Reading a nanobody's interface with a Sel1 repeat protein

A tryptophan sits on a helix near the end of our target, a Sel1 repeat family protein from Gammaproteobacteria. Its broad ring belongs to a mostly helical site that mixes oily side chains with polar and charged ones, and here we compare nanobody variants against that site. All structures and binding effects are computed rather than measured, and they may be mistaken.

The target sequence: MVSQAIKARNDYLRGRRLETGDGCPVDLVFAAYFYRRAALRGLAEAQHALGFLYATGQGVTLNETMAVHWFEAAARQNQVSAQHNLGVMYAEGRGVPRNEEIAVRWFYQAALGGSAEAREWLARCEPGQAIGNNP

The starting nanobody: QLQLVESGGGLVQAGGSLRLSCTASGSTGLMGWFRQGPGKEREFVAYIFLSSGKAYYADSVKGRFTISRDNAKNTLYLQMNSLKSEDTAVYYCAALVLARSDDPGVWGKGTRVTVSS

Predicted complex (target, then binder):
Amino acid sequence: MVSQAIKARNDYLRGRRLETGDGCPVDLVFAAYFYRRAALRGLAEAQHALGFLYATGQGVTLNETMAVHWFEAAARQNQVSAQHNLGVMYAEGRGVPRNEEIAVRWFYQAALGGSAEAREWLARCEPGQAIGNNP
Amino acid sequence: QLQLVESGGGLVQAGGSLRLSCTASGSTGLMGWFRQGPGKEREFVAYIFLSSGKAYYADSVKGRFTISRDNAKNTLYLQMNSLKSEDTAVYYCAALVLARSDDPGVWGKGTRVTVSS
């Protein structure tokens, strides 16, 4: 358990250095490779990072369905950035049919995890509230 | 990269009206307006789901401000009526977009609104 978590964390950190060019040239293909290794071991941060690369087509061919898959895996582990990004995917219908109610629910979950932007948004739009008002 | 450009700020008398515009360089599902008054923290004003047109407002501006969109121009509007001195602030357009960790949104540079008595 600890050994698997350490391996996943080390792979994630290697992916981060490759994504950002920290001590090495940027290499998004290898960043995705190491994120996938860590994501398959269940590391939520790596699942979010891999989802982001799929959603933006960086280091991998753009695939919004795969992005939603990885964001959902991370979001169910309470990874705040993945909850935010999954909300965006539903709000815009990217990789899933557009669904504003599901988007609101994911933004609410992200707010509980400390996302300042999601908290501000959800403070006006709590789950189950209908405040629709379009002049 | 998504970029937001605000315009329409200026000096206006209390009781007056002003319309702010924000042009986005690309598509997004949720946009809104925030403001920061002198010596105050940034606060929520209004936002809109661009696909449905469903809008949400802060209590302090409800009934006086109207957010709307023109999807053909990728432009968001904030119609501000019955302006009060407390509406004096820098107004920011913002979009909820995919974020890599600690960069959760895209913000314009702001447009200043000054309401004089």
């Amino acid at each position: 358990m600890v050994s698997q978590a350490i391996k996943a964390r080390n792979d994630y950190l290697r992916g981060r250095r490759l994504e950002t060019g920290d001590g090495c040239p940027v290499d998004l293909v290898f960043a995705a490779y190491f994120y996938r290794r860590a994501a398959l071991r269940g590391l939520a941060e790596a699942q979010h990072a891999l989802g982001f690369l799929y959603a933006t087509g960086q280091g991998v061919t753009l695939n919004e369905t795969m992005a939603v898959h990885w964001f959902e895996a991370a979001a169910r582990q309470n990874q705040v950035s993945a909850q935010h990004n999954l909300g965006v995917m539903y709000a815009e219908g990217r990789g899933v049919p557009r669904n504003e109610e599901i988007a609101v629910r994911w933004f609410y979950q992200a707010a509980l995890g400390g996302s300042a932007e999601a908290r501000e948004w959800l403070a006006r739009c709590e789950p189950g509230q209908a405040i629709g008002n379009n002049p | 990269q998504l970029q937001l450009v605000e315009s329409g700020g200026g000096l206006v008398q209390a009781g007056g009206s002003l319309r702010l515009s924000c042009t986005a360089s690309g598509s997004t599902g949720l946009m809104g307006w925030f403001r920061q008054g002198p010596g105050k923290e940034r606060e929520f004003v209004a936002y809109i789901f661009l696909s449905s047109g469903k809008a949400y407002y802060a209590d302090s501006v409800k009934g006086r401000f109207t957010i709307s969109r023109d999807n053909a121009k990728n432009t968001l509007y904030l119609q501000m009526n019955s302006l009060k001195s407390e509406d004096t602030a820098v107004y920011y357009c913002a979009a909820l977009v995919l974020a890599r960790s600690d960069d959760p949104g895209v913000w314009g540079k702001g447009t200043r609104v000054t309401v004089s008595s």

Residues are numbered sequentially along each chain, without an antibody numbering scheme. Each trial makes one mutation in the template, meaning the best binder so far.

Is binding enhanced by P104Y, which replaces a binder proline that has no steady contact with the target? Yes, predicted binding is enhanced, and this variant becomes the template. The tyrosine hydrogen bonds to target S81 and rests against S81 and H84. The pose also shifts, bringing binder F34 and A94 against the target's tryptophan, W121, so the gain may reflect both the new ring and the new seating.

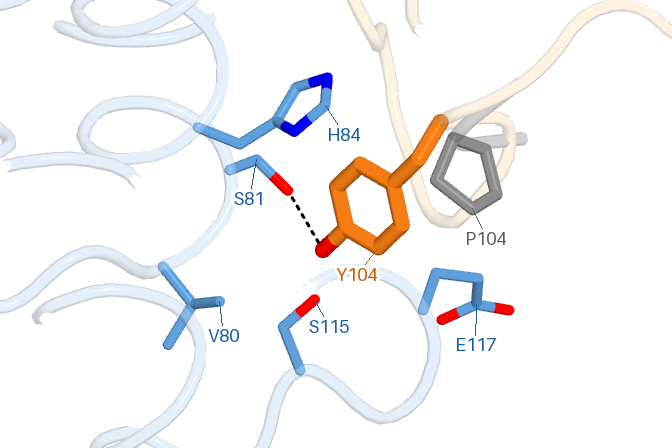
P104Y near target S81 and H84, with the old side chain gray, the new one orange and target residues blue. In every panel, a dashed line is a polar contact in that particular model; a bond that most other predictions lack is treated as absent in the text.

Binder L96 nestles against target H84, F107 and W121. Would L96F strengthen the grip? No, the modelled grip weakens. Phenylalanine keeps H84 and F107 but loses W121, and binder Y47 parts from target C125. A branched leucine probably fits among these rings better than another flat ring does.

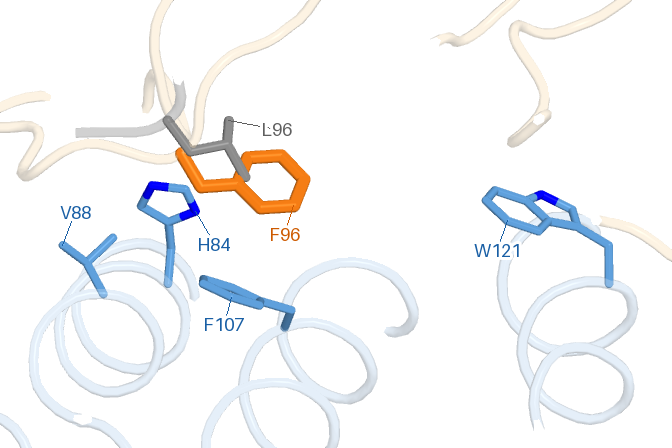
L96F among target H84, V88, F107 and W121.

Binder R100 forms a salt bridge with target E19, hydrogen bonds to Y35 and lies against A49 and F52, though close to the target's positive R16. Could R100M improve affinity? No, predicted affinity drops. Methionine preserves only the nonpolar contacts, suggesting that arginine's polar interactions are worth more than relief from the nearby like charge.

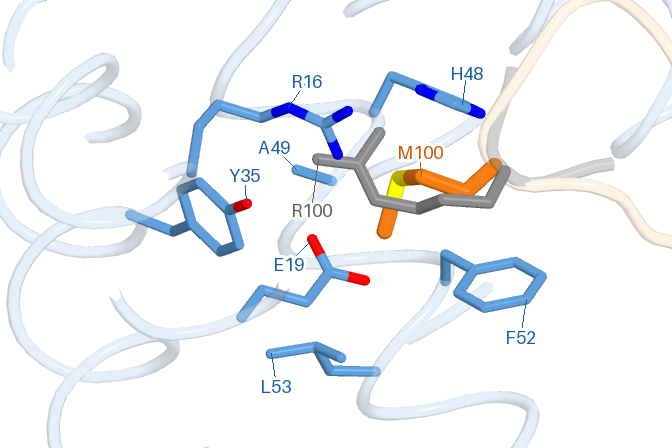
R100M with target R16, E19, Y35, A49 and F52.

Binder S52 hydrogen bonds to target E100 through both backbone and side chain. What's the effect of S52N? Negative, and strongly so in the prediction. Asparagine still bonds to E100, and binder S51 gains a bond there too, but the backbone bond disappears. Serine's small size may be what allows that close approach.

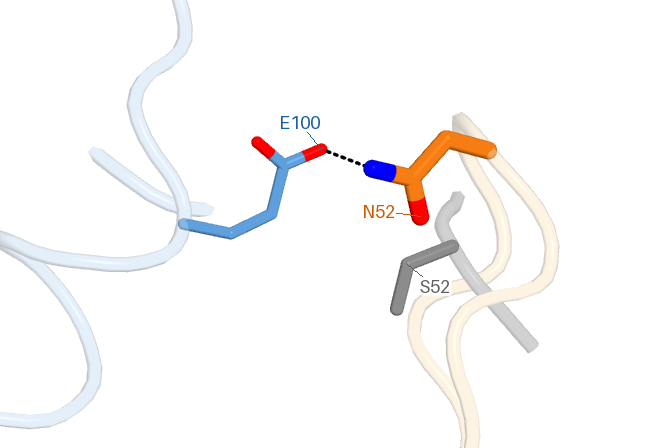
S52N beside target E100.

Is binding enhanced by Y104Q, which swaps the tyrosine lying on target S81 and H84 for a flexible amide? No, computed binding is diminished. Glutamine only grazes target E117, the pose shifts, and binder S101 loses its backbone bond to S81. Being able to hydrogen bond is apparently not enough to stand in for the ring.

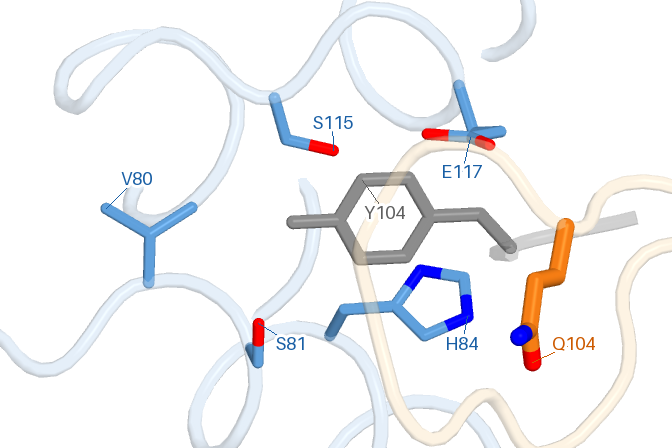
Y104Q with target S81, H84 and E117.

Would S52H tighten the hold, putting a ring in place of the serine bonded to target E100? No, the predicted hold is far weaker. Histidine touches E100 and hydrogen bonds to it, but the backbone bond is lost again, and binder Y104 leaves target S81. As with asparagine, a larger side chain seems to spoil the local geometry.

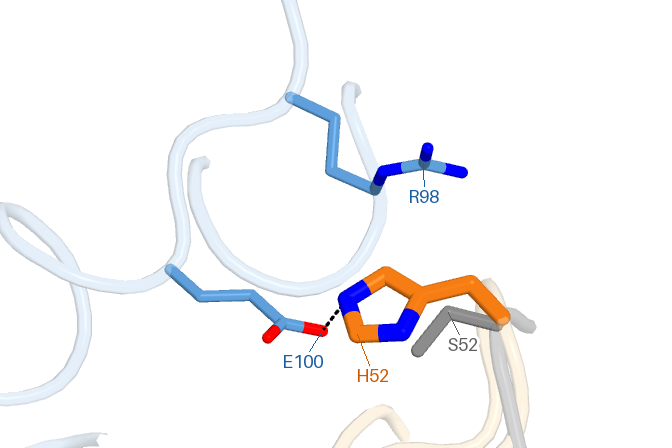
S52H near target R98 and E100, with the old binder laid onto the new pose.

Binder L98 sits against target F52, N85, V88 and M89. Can L98D improve affinity? No, predicted affinity drops sharply. The nanobody adopts a different pose, with the aspartate merely brushing target R119 and G132. Burying a charge in this largely oily patch would mean stripping away its water, which probably makes the original arrangement too costly.

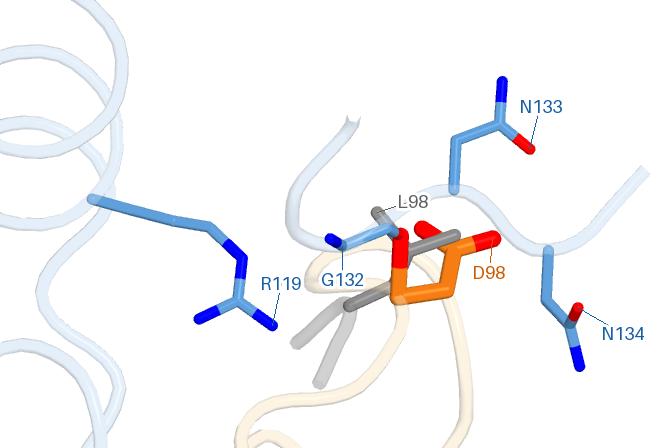
L98D near target R119 and G132, with the old binder overlaid on the new pose.

What's the effect of L98F, which offers that same patch an aromatic ring in place of leucine? Negative, according to the prediction. Phenylalanine keeps the leucine's partners and adds target A55 and F71, but the pose shifts and binder Y47 loses target C125. Making room for the ring may compromise the fit elsewhere, so touching more of the target need not help.

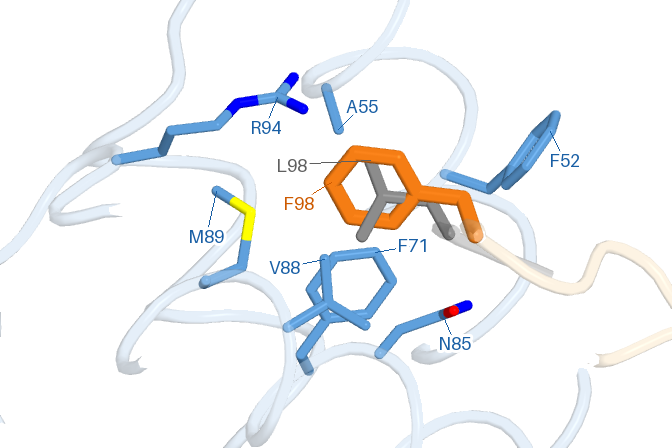
L98F among target F52, A55, F71, N85, V88 and M89.

Is binding enhanced by Y104D, which puts an acid where tyrosine meets target S81 and H84? No, it is predicted to diminish. Aspartate makes only glancing contact with target E117, and in the shifted pose binder A99 and S101 lose backbone bonds to target H48 and S81, respectively. Losing the ring is the likely cause, as it is with glutamine.

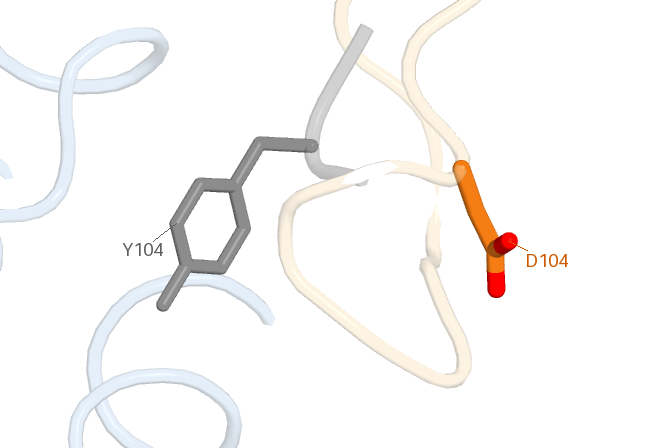
Y104D with the old binder laid onto the new pose and no target residue close enough to draw.

Binder F49 leans on target E100 and V104. Would F49W strengthen the grip? Yes, it strengthens modelled binding, and the mutation joins P104Y in the template. Tryptophan retains those contacts and also reaches target A91 and A103. Its larger ring system plausibly covers this helical surface more fully without displacing its neighbors.

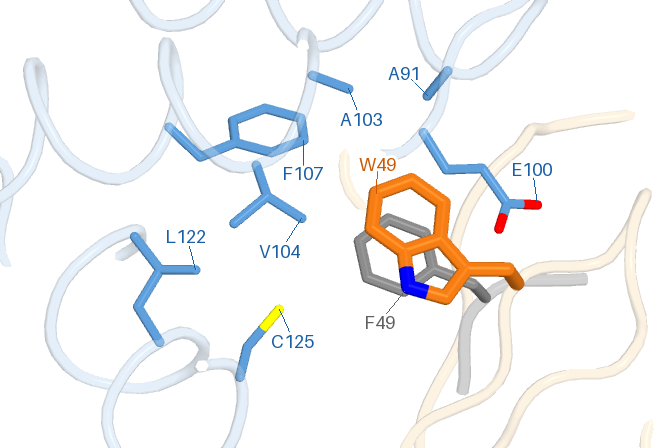
F49W with target A91, E100, A103, V104 and F107.

Binder G105 scarcely reaches target E117. Does G105A improve affinity? Yes, predicted affinity improves, and the template takes on this mutation too. Alanine makes no more contact than glycine, so its own contacts don't explain the gain. Elsewhere, binder Y56 gains a hydrogen bond to the backbone of target A130, while binder T28 loses one to target E92. Alanine may help by making the loop less flexible.

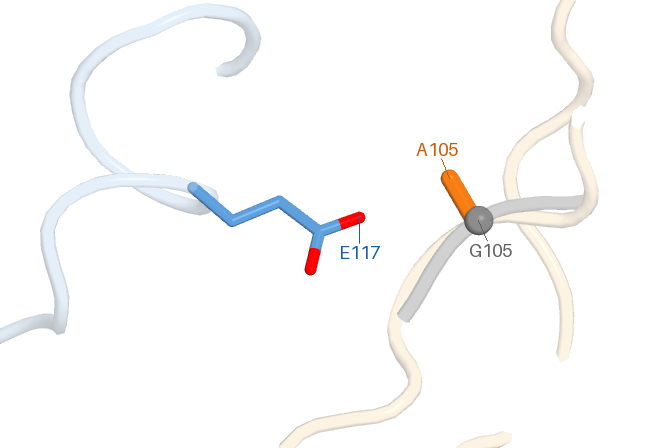
G105A beside target E117.

Binder K54 rests on A130 in a target loop. What does K54A do to binding? Neutral is the computed answer, and the template keeps its lysine. Alanine settles against target G132 instead, suggesting that neither the long side chain nor its charge contributes much here.

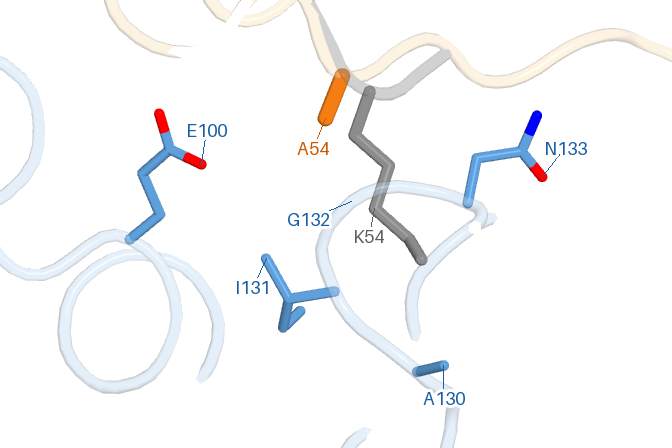
K54A near target A130, I131 and G132.

Binder V97 uses its backbone to hydrogen bond with target H84. Is binding enhanced in the V97W variant? No, predicted binding is greatly diminished. The backbone bond survives, but tryptophan adds no contact, while binder L98 loses target F52 and binder Y56 loses target A130. The extra bulk probably disturbs how the nanobody sits.

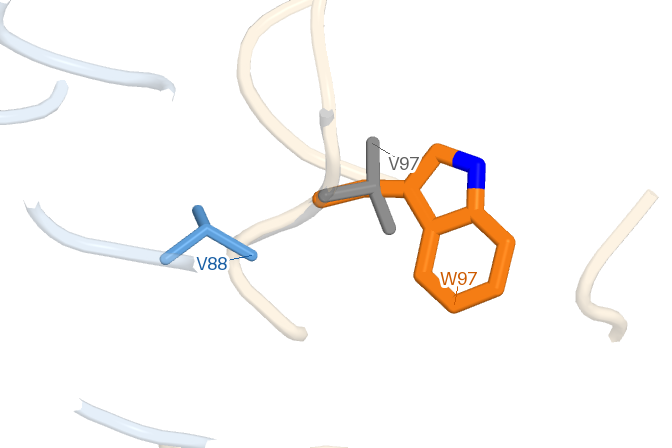
V97W beside target V88.

Would A95Y firm up the grip by enlarging an alanine that only skims target W121? No, the modelled grip weakens greatly. Tyrosine engages W121 no better, and hydrogen bonds from binder G29 to target E92 and from binder Y56 to target A130 vanish. There may be too little room for the ring without rearranging the binder.

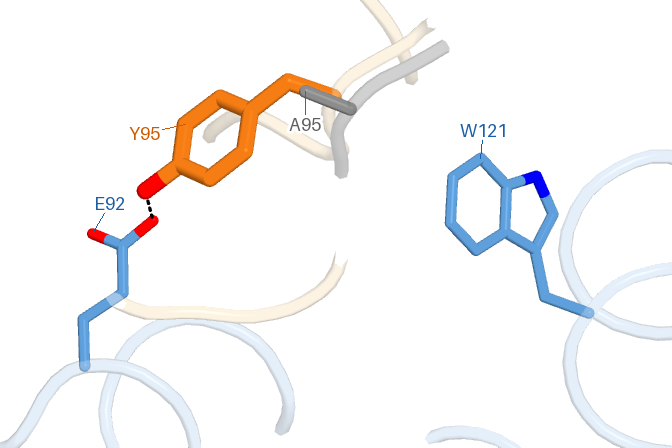
A95Y with target E92 and W121.

Binder T28 has only a passing contact with target E92 in this template. Might T28Y improve affinity? No, predicted affinity is steady, so threonine stays. Tyrosine is just as loosely engaged, which suggests a tolerant spot at the rim. Binder Y56 loses its bond to target A130 here too, so that bond alone seems to matter little.

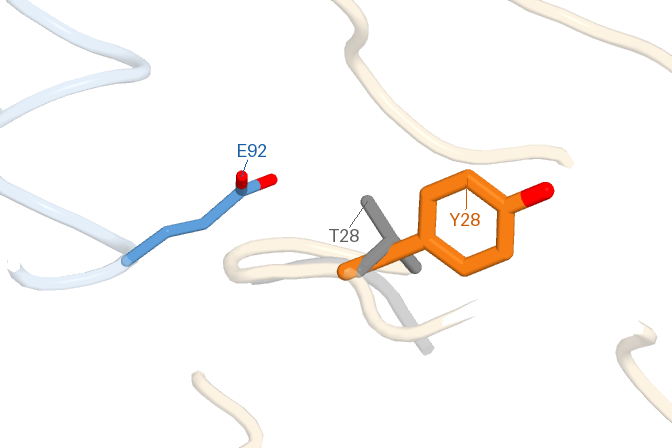
T28Y beside target E92.

What's the effect of Y104A, which trims away the ring lying against target S81 and H84? Negative, by the computed ranking. Alanine keeps a backbone bond to H84 and touches target H84 and E117, but both this position and binder S101 lose their bonds to S81. Together with the glutamine and aspartate results, this suggests that tyrosine helps hold the surrounding loop against the target.

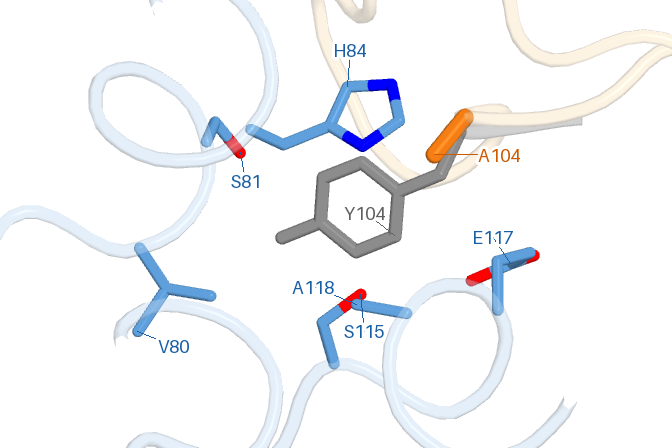
Y104A with target S81, H84 and E117.

Binder G32 is only just in contact with target W121. Does G32N enhance binding? No, computed binding is much diminished. Asparagine presses against W121 and hydrogen bonds to it, yet binder A94 loses its contact with that ring. The new polar side chain may intrude on space the tryptophan needs to settle against the nanobody.

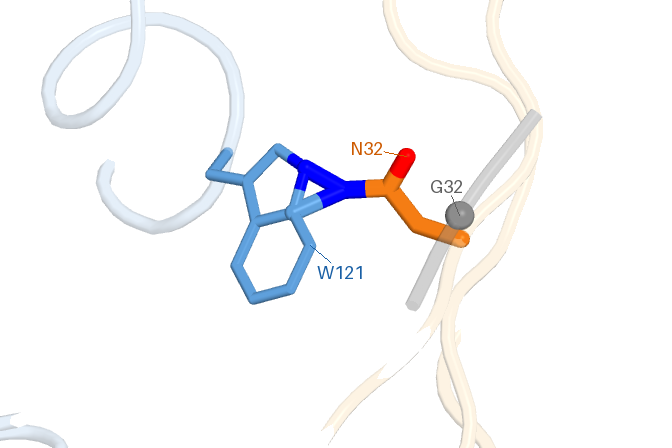
G32N beside target W121.

The backbone of binder G29 hydrogen bonds to target E92. Would G29H strengthen the hold? No, the predicted hold is far weaker. Histidine lies against E92, but the backbone bond is gone. Glycine can adopt backbone shapes that other residues find costly, and that freedom may be what positions the bond.

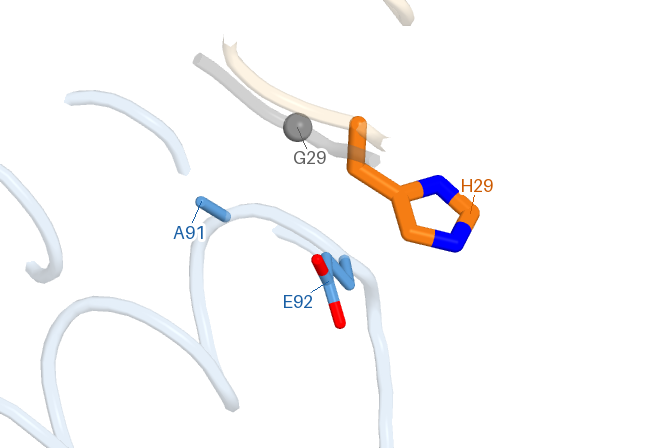
G29H with target A91 and E92.

The best design in the series carries P104Y, F49W and G105A. It is predicted to bind far better than the starting nanobody, and its interface is modelled with confidence.

Its sequence: QLQLVESGGGLVQAGGSLRLSCTASGSTGLMGWFRQGPGKEREFVAYIWLSSGKAYYADSVKGRFTISRDNAKNTLYLQMNSLKSEDTAVYYCAALVLARSDDYAVWGKGTRVTVSS

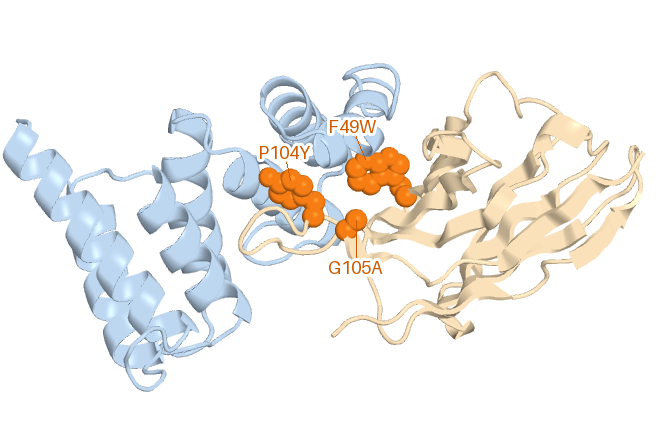
The whole final complex, with the target pale blue, the binder pale orange and the side chains changed by P104Y, F49W and G105A as orange spheres.

So what does this target want from a binder? The predictions favor large aromatic side chains at particular places: tyrosine at binder position 104, against target S81 and H84, and tryptophan at 49, across target A91, E100, A103, V104 and F107. They prefer leucine to phenylalanine at binder 96, among target H84, F107 and W121, and at 98, on the patch around target F52, V88 and M89. Arginine at binder 100 suits target E19 and Y35, and alanine is favored over glycine at 105, though its contacts don't say why.

Elsewhere, the predictions favor keeping things compact: glycine at binder 29 and serine at 52 for their backbone bonds to target E92 and E100, glycine at 32 and alanine at 95 near target W121, and valine at 97 by target H84. Binder positions 28 and 54 tolerate the mutations tried. The changes to avoid, on this computed evidence, are putting an acid into the oily patch, removing the ring at 104 or the charge at 100, and adding bulk where a small residue lets the binder's backbone sit close to the target.